Designing a nanobody against a cupin domain-containing protein

The site on this cupin domain-containing protein from Oscillospiraceae poses a problem of mixed chemistry. Small nonpolar side chains lie among charged ones and beside glycine-containing loops, so a binder must cover hydrophobic surface while finding partners for charges and exposed backbone.

Target sequence: MTLMCIPVGGDIGVEIHPDTDQCIRVEAGRAIVRMGACKDKLEHCHQLAAGDTVFVPCGTWHNICNVGSSPLKLSSIYVPPHHPRGTIHRTKAEAERAEH

Starting nanobody: QVQLVESGGGLVQPGGSLRLSCAASGSDFISIYSGWYRQAPGKQRELVAHITILDETGYADSVKGRFTISRDNAKNTVYLQMNSLKPEDTAVYYCNERSIPRPDVRAPNSGVYTSWGQGTQVTVSS

The predicted pose of the binder on its target:
């Protein structure tokens, strides 16, 4: 689990995680999450408030912007793909939401 | 990208008022943060007021109750209404904007863009 604090007017930066899913929870503040299949077009846009969670599938370009007037505090959990025992092919693990 | 033009500065007596404007150009971008900063001679630039896309505002303690930030989305303009001006408010005032491309727009950088105005002088003197 990773904890982040984003200053007013800041963002985490456009990023992608090709091999893991990510669950992100807003612990404090207000955010806009943007997601897309292409780096140059993040067409899915959602506002988030404290207590909200967003699931970012592996291979999804995304950014999170602080749109509130206080520091944005986030927690995130990365979920690696499930790997069946004894195979060289791996299945993606289903994302698991963090428990409080 | 986004060009910012400040206006409304000038010379005013203590207790007077001024309204600063920051007009933004650029149709493919959405402002998510607008801020007014100021820098007095020999001092570091400091945040005065900000407004977000959600209309949430913040003010420096030194200007609370005297200054008001607002936005007119139809004109792409952010205002700073400055009342009860004091000599210590004398500075160059800069507008700052952070923006993202509109959801339907392709951009080589889809992240957050930052722009600054050239500044407008405010002088409070008798």
């Amino acid at each position: 689990m990773t904890l982040m604090c984003i200053p007013v007017g800041g963002d985490i930066g456009v990023e992608i995680h090709p091999d893991t899913d990510q669950c992100i929870r807003v612990e404090a503040g207000r955010a806009i999450v943007r997601m897309g299949a292409c780096k140059d077009k993040l067409e899915h846009c959602h506002q988030l408030a404290a207590g909200d969670t967003v699931f970012v599938p592996c291979g999804t370009w995304h950014n999170i912007c602080n749109v509130g007037s206080s520091p944005l505090k986030l927690s995130s959990i990365y979920v690696p793909p499930h790997h069946p025992r004894g195979t060289i092919h791996r299945t993606k693990a289903e994302a698991e939401r963090a428990e409080h | 990208q986004v060009q910012l033009v400040e206006s409304g500065g000038g010379l005013v007596q203590p207790g007077g008022s001024l309204r600063l404007s920051c007009a933004a150009s650029g149709s493919d971008f959405i402002s998510i943060y607008s801020g007014w900063y100021r820098q007095a001679p020999g001092k570091q630039r400091e945040l005065v007021a900000h407004i977000t896309i959600l209309d949430e505002t913040g003010y420096a303690d030194s200007v609370k109750g005297r200054f008001t930030i607002s936005r007119d989305n139809a004109k792409n303009t952010v205002y700073l209404q400055m009342n009860s001006l004091k000599p210590e408010d004398t500075a160059v005032y800069y507008c700052n904007e952070r923006s993202i491309p509109r959801p339907d727009v392709r951009a080589p950088n889809s992240g957050v863009y930052t722009s600054w105005g050239q500044g407008t002088q405010v002088t409070v003197s008798s």

All structures and outcomes here are computed predictions, untested by experiment. Numbering is sequential along each chain, not by an antibody scheme. Each variant mutates the incumbent, the best binder so far, and is carried forward only where stated.

1. Ile32Leu alters a residue in the binder's first binding loop, CDR1, that rests against target Cys65 and Val67. The variant is predicted to perform like the incumbent. Leucine keeps both contacts, suggesting that branching matters little here.

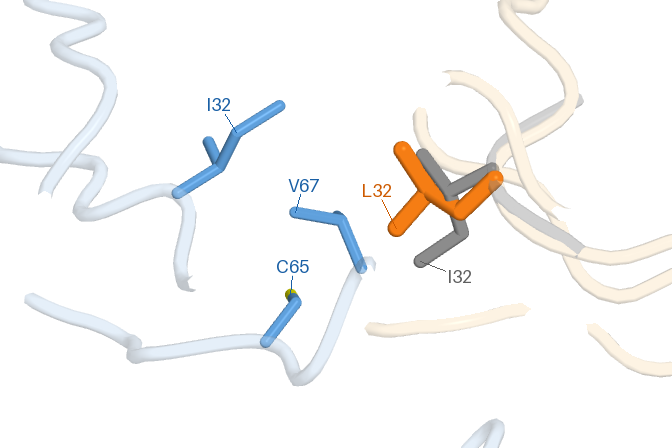
Binder Ile32Leu (old side chain gray, new orange) with target Ile32, Cys65 and Val67 (blue). Each close-up shows one of several predicted models, with close polar atoms joined by dashes; a bond that most other predictions lack is treated as absent in the text.

2. Ala107Gly changes a CDR3 residue that shares a backbone hydrogen bond with target Asp40. The binder is expected to be far less able to bind. Gly107 bonds to target Lys41 instead, and binder Arg106 loses its salt bridge to Asp40. Glycine's flexibility probably lets the loop settle less favorably.

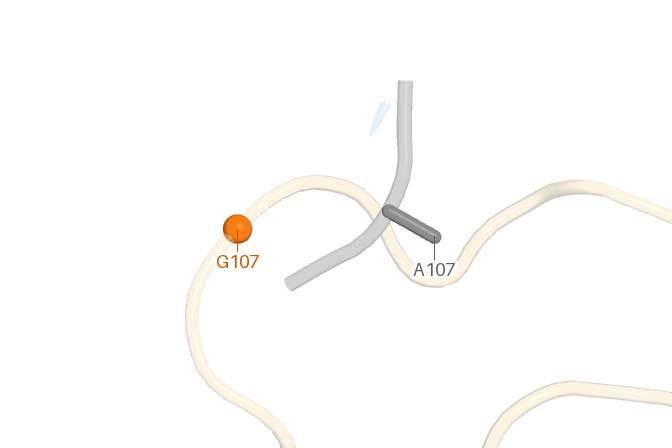
Ala107Gly, with the old binder laid onto the new pose and no target residue close enough to draw.

3. Leu54Ser+Val105Leu replaces a CDR2 leucine lying against target Arg30 and Val67, and a CDR3 valine that grazes target Asp40 and Lys41. Predicted binding is down. Leu105 remains peripheral, while Ser54 trades packing against Val67 for a hydrogen bond to its backbone. Lost hydrophobic contact is the likelier cause, though neither mutation is isolated.

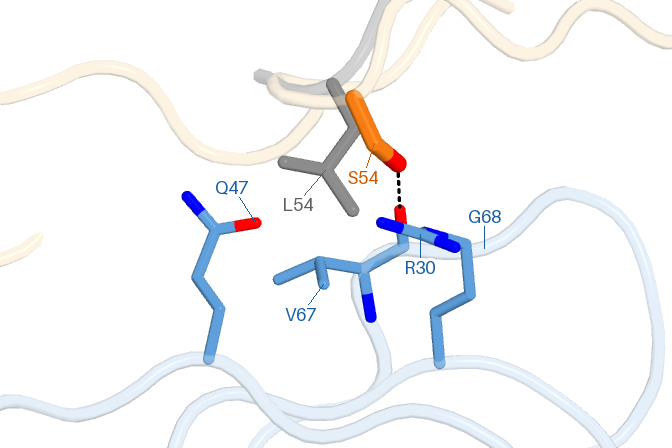
Leu54Ser with target Arg30, Gln47, Val67 and Gly68.

4. Arg98Tyr removes a CDR3 arginine that touches target Gly9 and hydrogen bonds to its backbone. The computed outcome is a decline. Tyrosine keeps the contact without the bond, and binder Ile32, Tyr33 and His50 each lose some packing. New contacts elsewhere apparently cannot compensate.

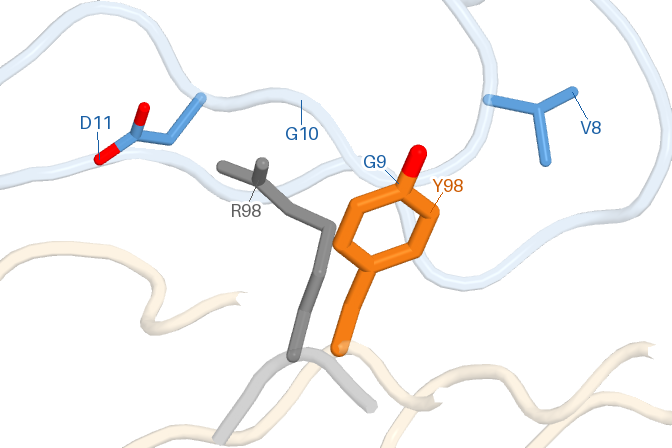
Arg98Tyr with target Val8, Gly9, Gly10 and Asp11.

5. Phe29Tyr adds a hydroxyl to a CDR1 residue with no persistent target contact. The variant is predicted to outperform the incumbent and replaces it. Tyr29 has no steady partner either, so the contacts do not explain the gain.

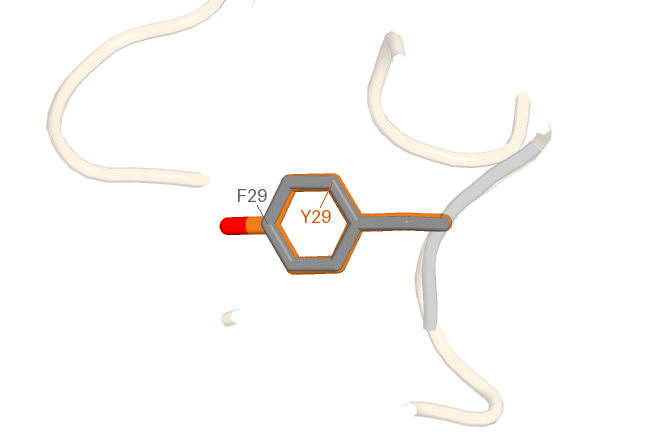
Phe29Tyr, with no target residue close enough to draw.

6. Ser110Gly removes a CDR3 side chain that touches target Asp40 and Leu42 and bonds to the Lys39 backbone. The binder is expected to bind about as well. Those contacts vanish, but the position's backbone bond to target Arg34 survives, and new backbone bonds nearby may offset the loss.

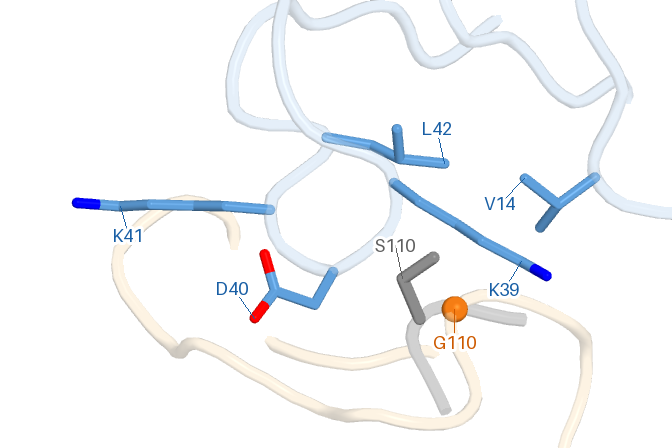
Ser110Gly with target Lys39, Asp40 and Leu42.

7. Ile32Leu+Gly111Asn changes the isoleucine touching target Cys65 and a CDR3 glycine that brushes target Val14, Arg34 and Asn63. Modelled binding is down. Leu32 adds contact with target Val67 and Asn111 bonds to the Val14 backbone, but binder Ser110 loses its bonds to target Arg34 and Lys39. Since Ile32Leu alone is about neutral, suspicion falls on asparagine disturbing the loop.

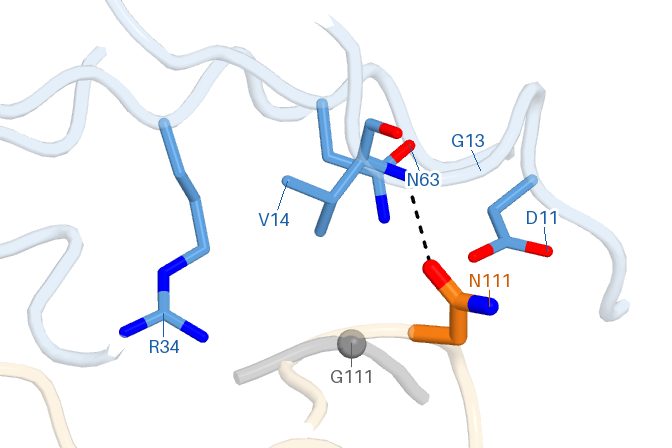
Gly111Asn with target Val14, Arg34 and Asn63.

8. Ile32Phe+Ala107Val enlarges both the residue against target Cys65 and the one paired with the target's Asp40 backbone. The predicted outcome is an improvement, and both mutations are kept. Phe32 spans target Gly9, Cys65 and Val67, while Val107 preserves the backbone bond. Broader packing, a stiffer loop or both could be responsible.

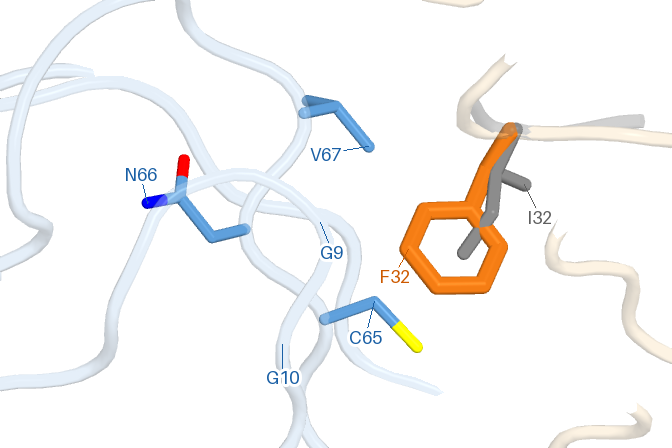
Ile32Phe with target Gly9, Cys65 and Val67.

9. Tyr33Gln+Pro101Asn replaces a CDR1 ring covering target Val8 and Gly9, and a CDR3 proline just within reach of target Arg34. The variant is predicted to underperform the incumbent by a wide margin. Gln33 loses Val8, while Asn101 hydrogen bonds to Arg34. The new bonds may not repay the lost packing and rigidity.

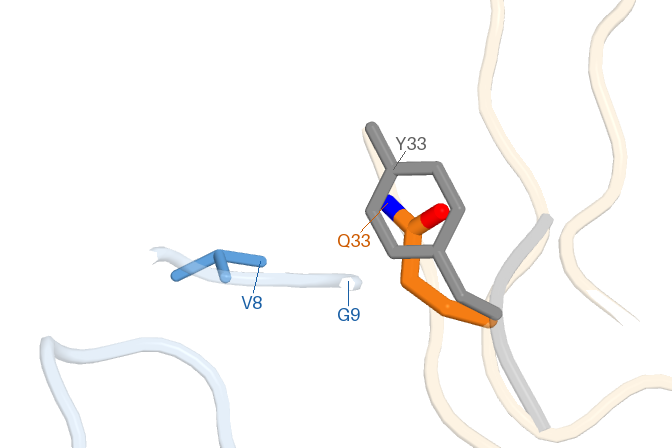
Tyr33Gln with target Val8 and Gly9.

10. Pro101Trp changes only that proline beside target Arg34. The binder is expected to be less able to bind. The Trp101 backbone bonds to Arg34 while binder Ser110 ceases to, suggesting that proline helps shape the loop.

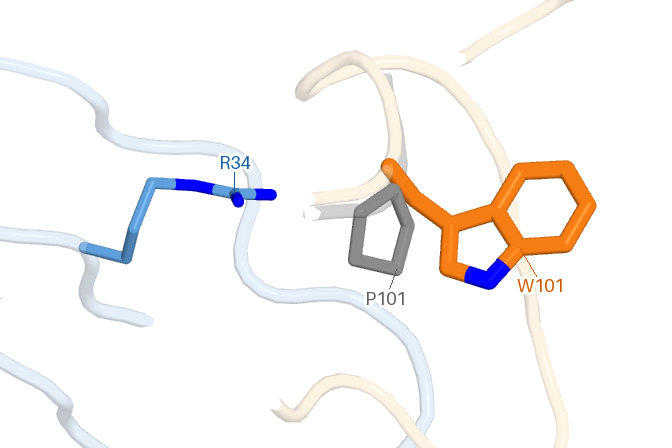
Pro101Trp with target Arg34.

11. Tyr33Met+Pro103Val alters the ring over target Val8 and Gly9 and a CDR3 proline against target Glu43. Computed binding is down. Both replacements keep those partners, but binder Ser110 loses its bond to target Arg34, and binder Glu56 its contact with target Gly68. A subtle change of fit is plausible, from either mutation.

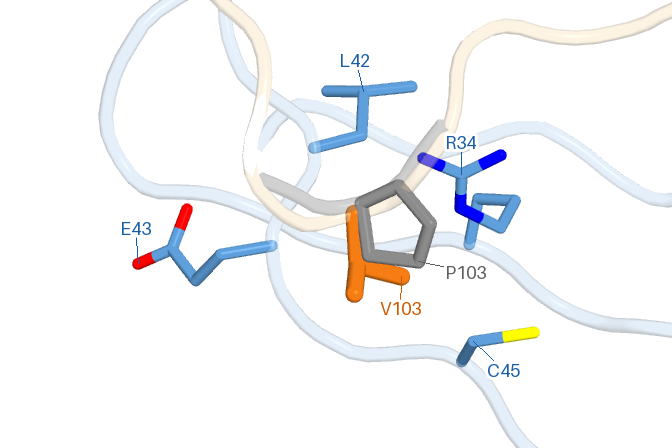
Pro103Val with target Arg34, Leu42, Glu43 and Cys45.

12. Ile100Phe enlarges a CDR3 residue resting on target Arg34. The modelled outcome is an improvement, giving a new incumbent. The ring retains Arg34 and also reaches target Ile32 and Cys65, probably burying more nonpolar strand surface.

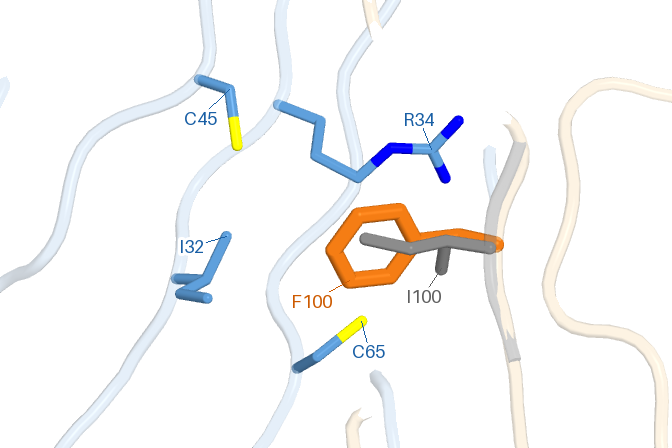
Ile100Phe with target Ile32, Arg34, Cys45 and Cys65.

13. Arg98Tyr+Arg106Tyr replaces the arginine bonded to target Gly9 and another that forms a salt bridge with target Asp40, close to the like-charged Lys41. The variant is predicted to fall far below the incumbent. The tyrosines still touch Gly9 and Asp40, but the hydrogen bond and salt bridge are gone. The drop exceeds that for Arg98Tyr alone on an earlier incumbent, suggesting that both losses matter.

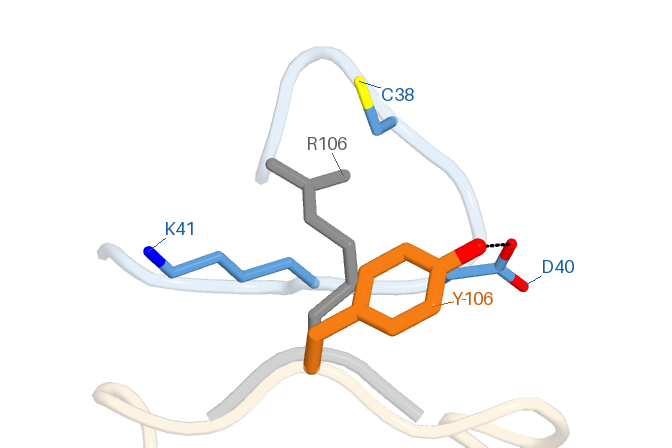
Arg106Tyr with target Cys38, Asp40 and Lys41.

14. Asp104Glu lengthens an acidic CDR3 residue that scarcely meets target Lys41. The binder is expected to remain about as able to bind. Glutamate stays equally marginal, which presumably makes its extra reach unimportant.

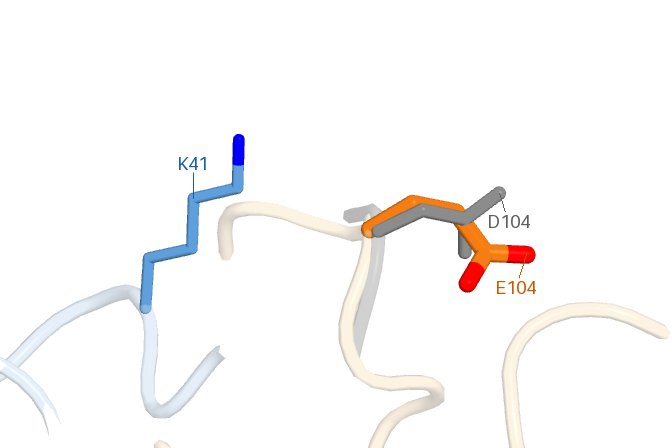
Asp104Glu with target Lys41.

15. Phe100Asp puts a charge in place of the ring covering target Ile32, Arg34 and Cys65. The prediction is that binding is down. Aspartate forms a salt bridge with Arg34 but abandons the other partners. As with isoleucine, less nonpolar coverage seems to be the handicap, even when the charges match.

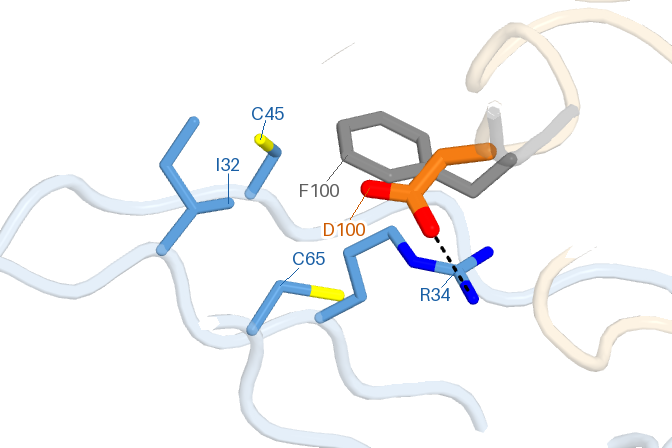
Phe100Asp with target Ile32, Arg34, Cys45 and Cys65.

16. Tyr33Phe+Val107Pro changes the ring on target Val8 and Gly9 and the valine bonded to the target's Asp40 backbone. The computed outcome is a decline. Phe33 keeps its packing, but proline, lacking an amide hydrogen, loses the Asp40 bond. That is a likely cause, although hydrogen bonds from CDR2 to target Ser69 also rearrange and the missing hydroxyl may contribute.

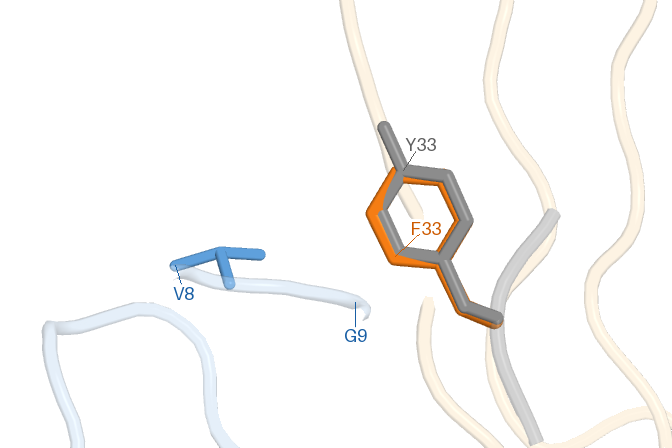
Tyr33Phe with target Val8 and Gly9.

17. His50Tyr alters a CDR2 residue that touches target Val8 and Ser69 and hydrogen bonds to the latter. The variant is predicted to perform like the incumbent. Tyrosine keeps both partners and bonds to the Ser69 backbone. Binder Glu56 and Thr57 lose their backbone bonds to Ser69, perhaps balanced by new Glu56 contacts there.

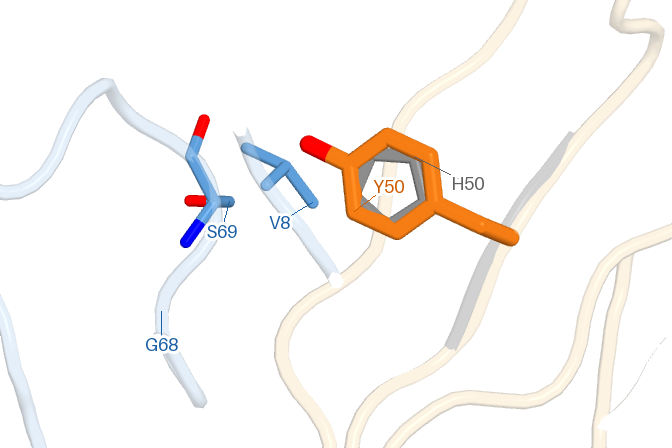
His50Tyr with target Val8, Gly68 and Ser69.

18. Arg106Lys exchanges the cation that pairs with target Asp40 and lies against target Lys41. The binder is expected to bind about equally well. Lysine keeps the salt bridge without touching Lys41, suggesting that positive charge is the main requirement.

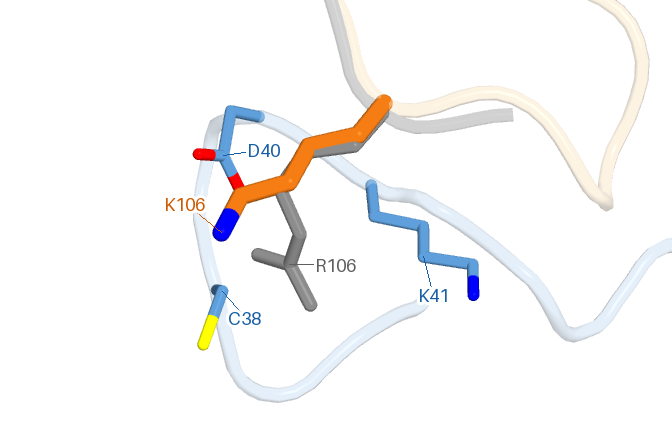
Arg106Lys with target Cys38, Asp40 and Lys41.

The best design overall arises in variant 12 and carries Phe29Tyr+Ile32Phe+Ile100Phe+Ala107Val. It is predicted to bind far better than the starting nanobody, with a confidently modelled interface.

Final sequence: QVQLVESGGGLVQPGGSLRLSCAASGSDYISFYSGWYRQAPGKQRELVAHITILDETGYADSVKGRFTISRDNAKNTVYLQMNSLKPEDTAVYYCNERSFPRPDVRVPNSGVYTSWGQGTQVTVSS

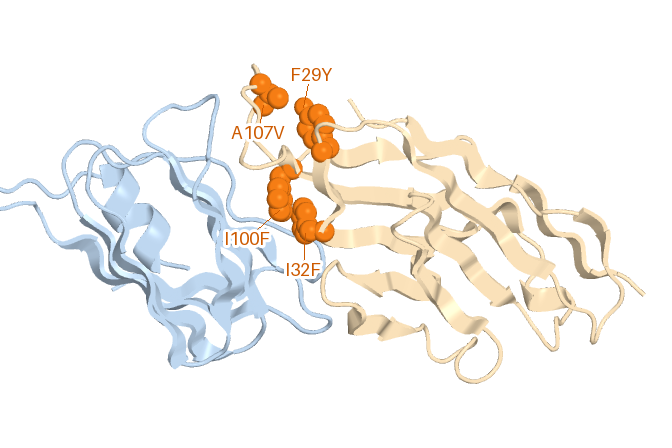
The final complex, with the target pale blue, the binder pale orange and side chains that differ from the start as orange spheres.

The predictions favor a binder that covers the nonpolar patch of target Ile32, Cys65 and Val67. Phenylalanine suits binder position 100, and evidence from paired mutations supports Phe32 and Leu54 over the same patch and Tyr33 over target Val8 and Gly9. Around this packing, they favor binder Arg98 against the backbone of the target's Gly9 loop, and arginine or lysine at 106 opposite target Asp40. Histidine and tyrosine serve about equally at 50, beside target Ser69, and tyrosine is preferred at 29 for no evident reason.

They also favor preserving the shape of CDR3, with valine or alanine at 107 holding the backbone bond to target Asp40, and the backbone at 110 bonded to target Arg34. The changes to avoid are glycine at 107, tyrosine at 98 and giving up Pro101. Less certainly, because they occur only in pairs, so are proline at 107, tyrosine at 106 and replacement of Pro103 or Gly111. At this site, a new hydrogen bond or salt bridge is not predicted to help when it comes at the cost of nonpolar packing or loop geometry.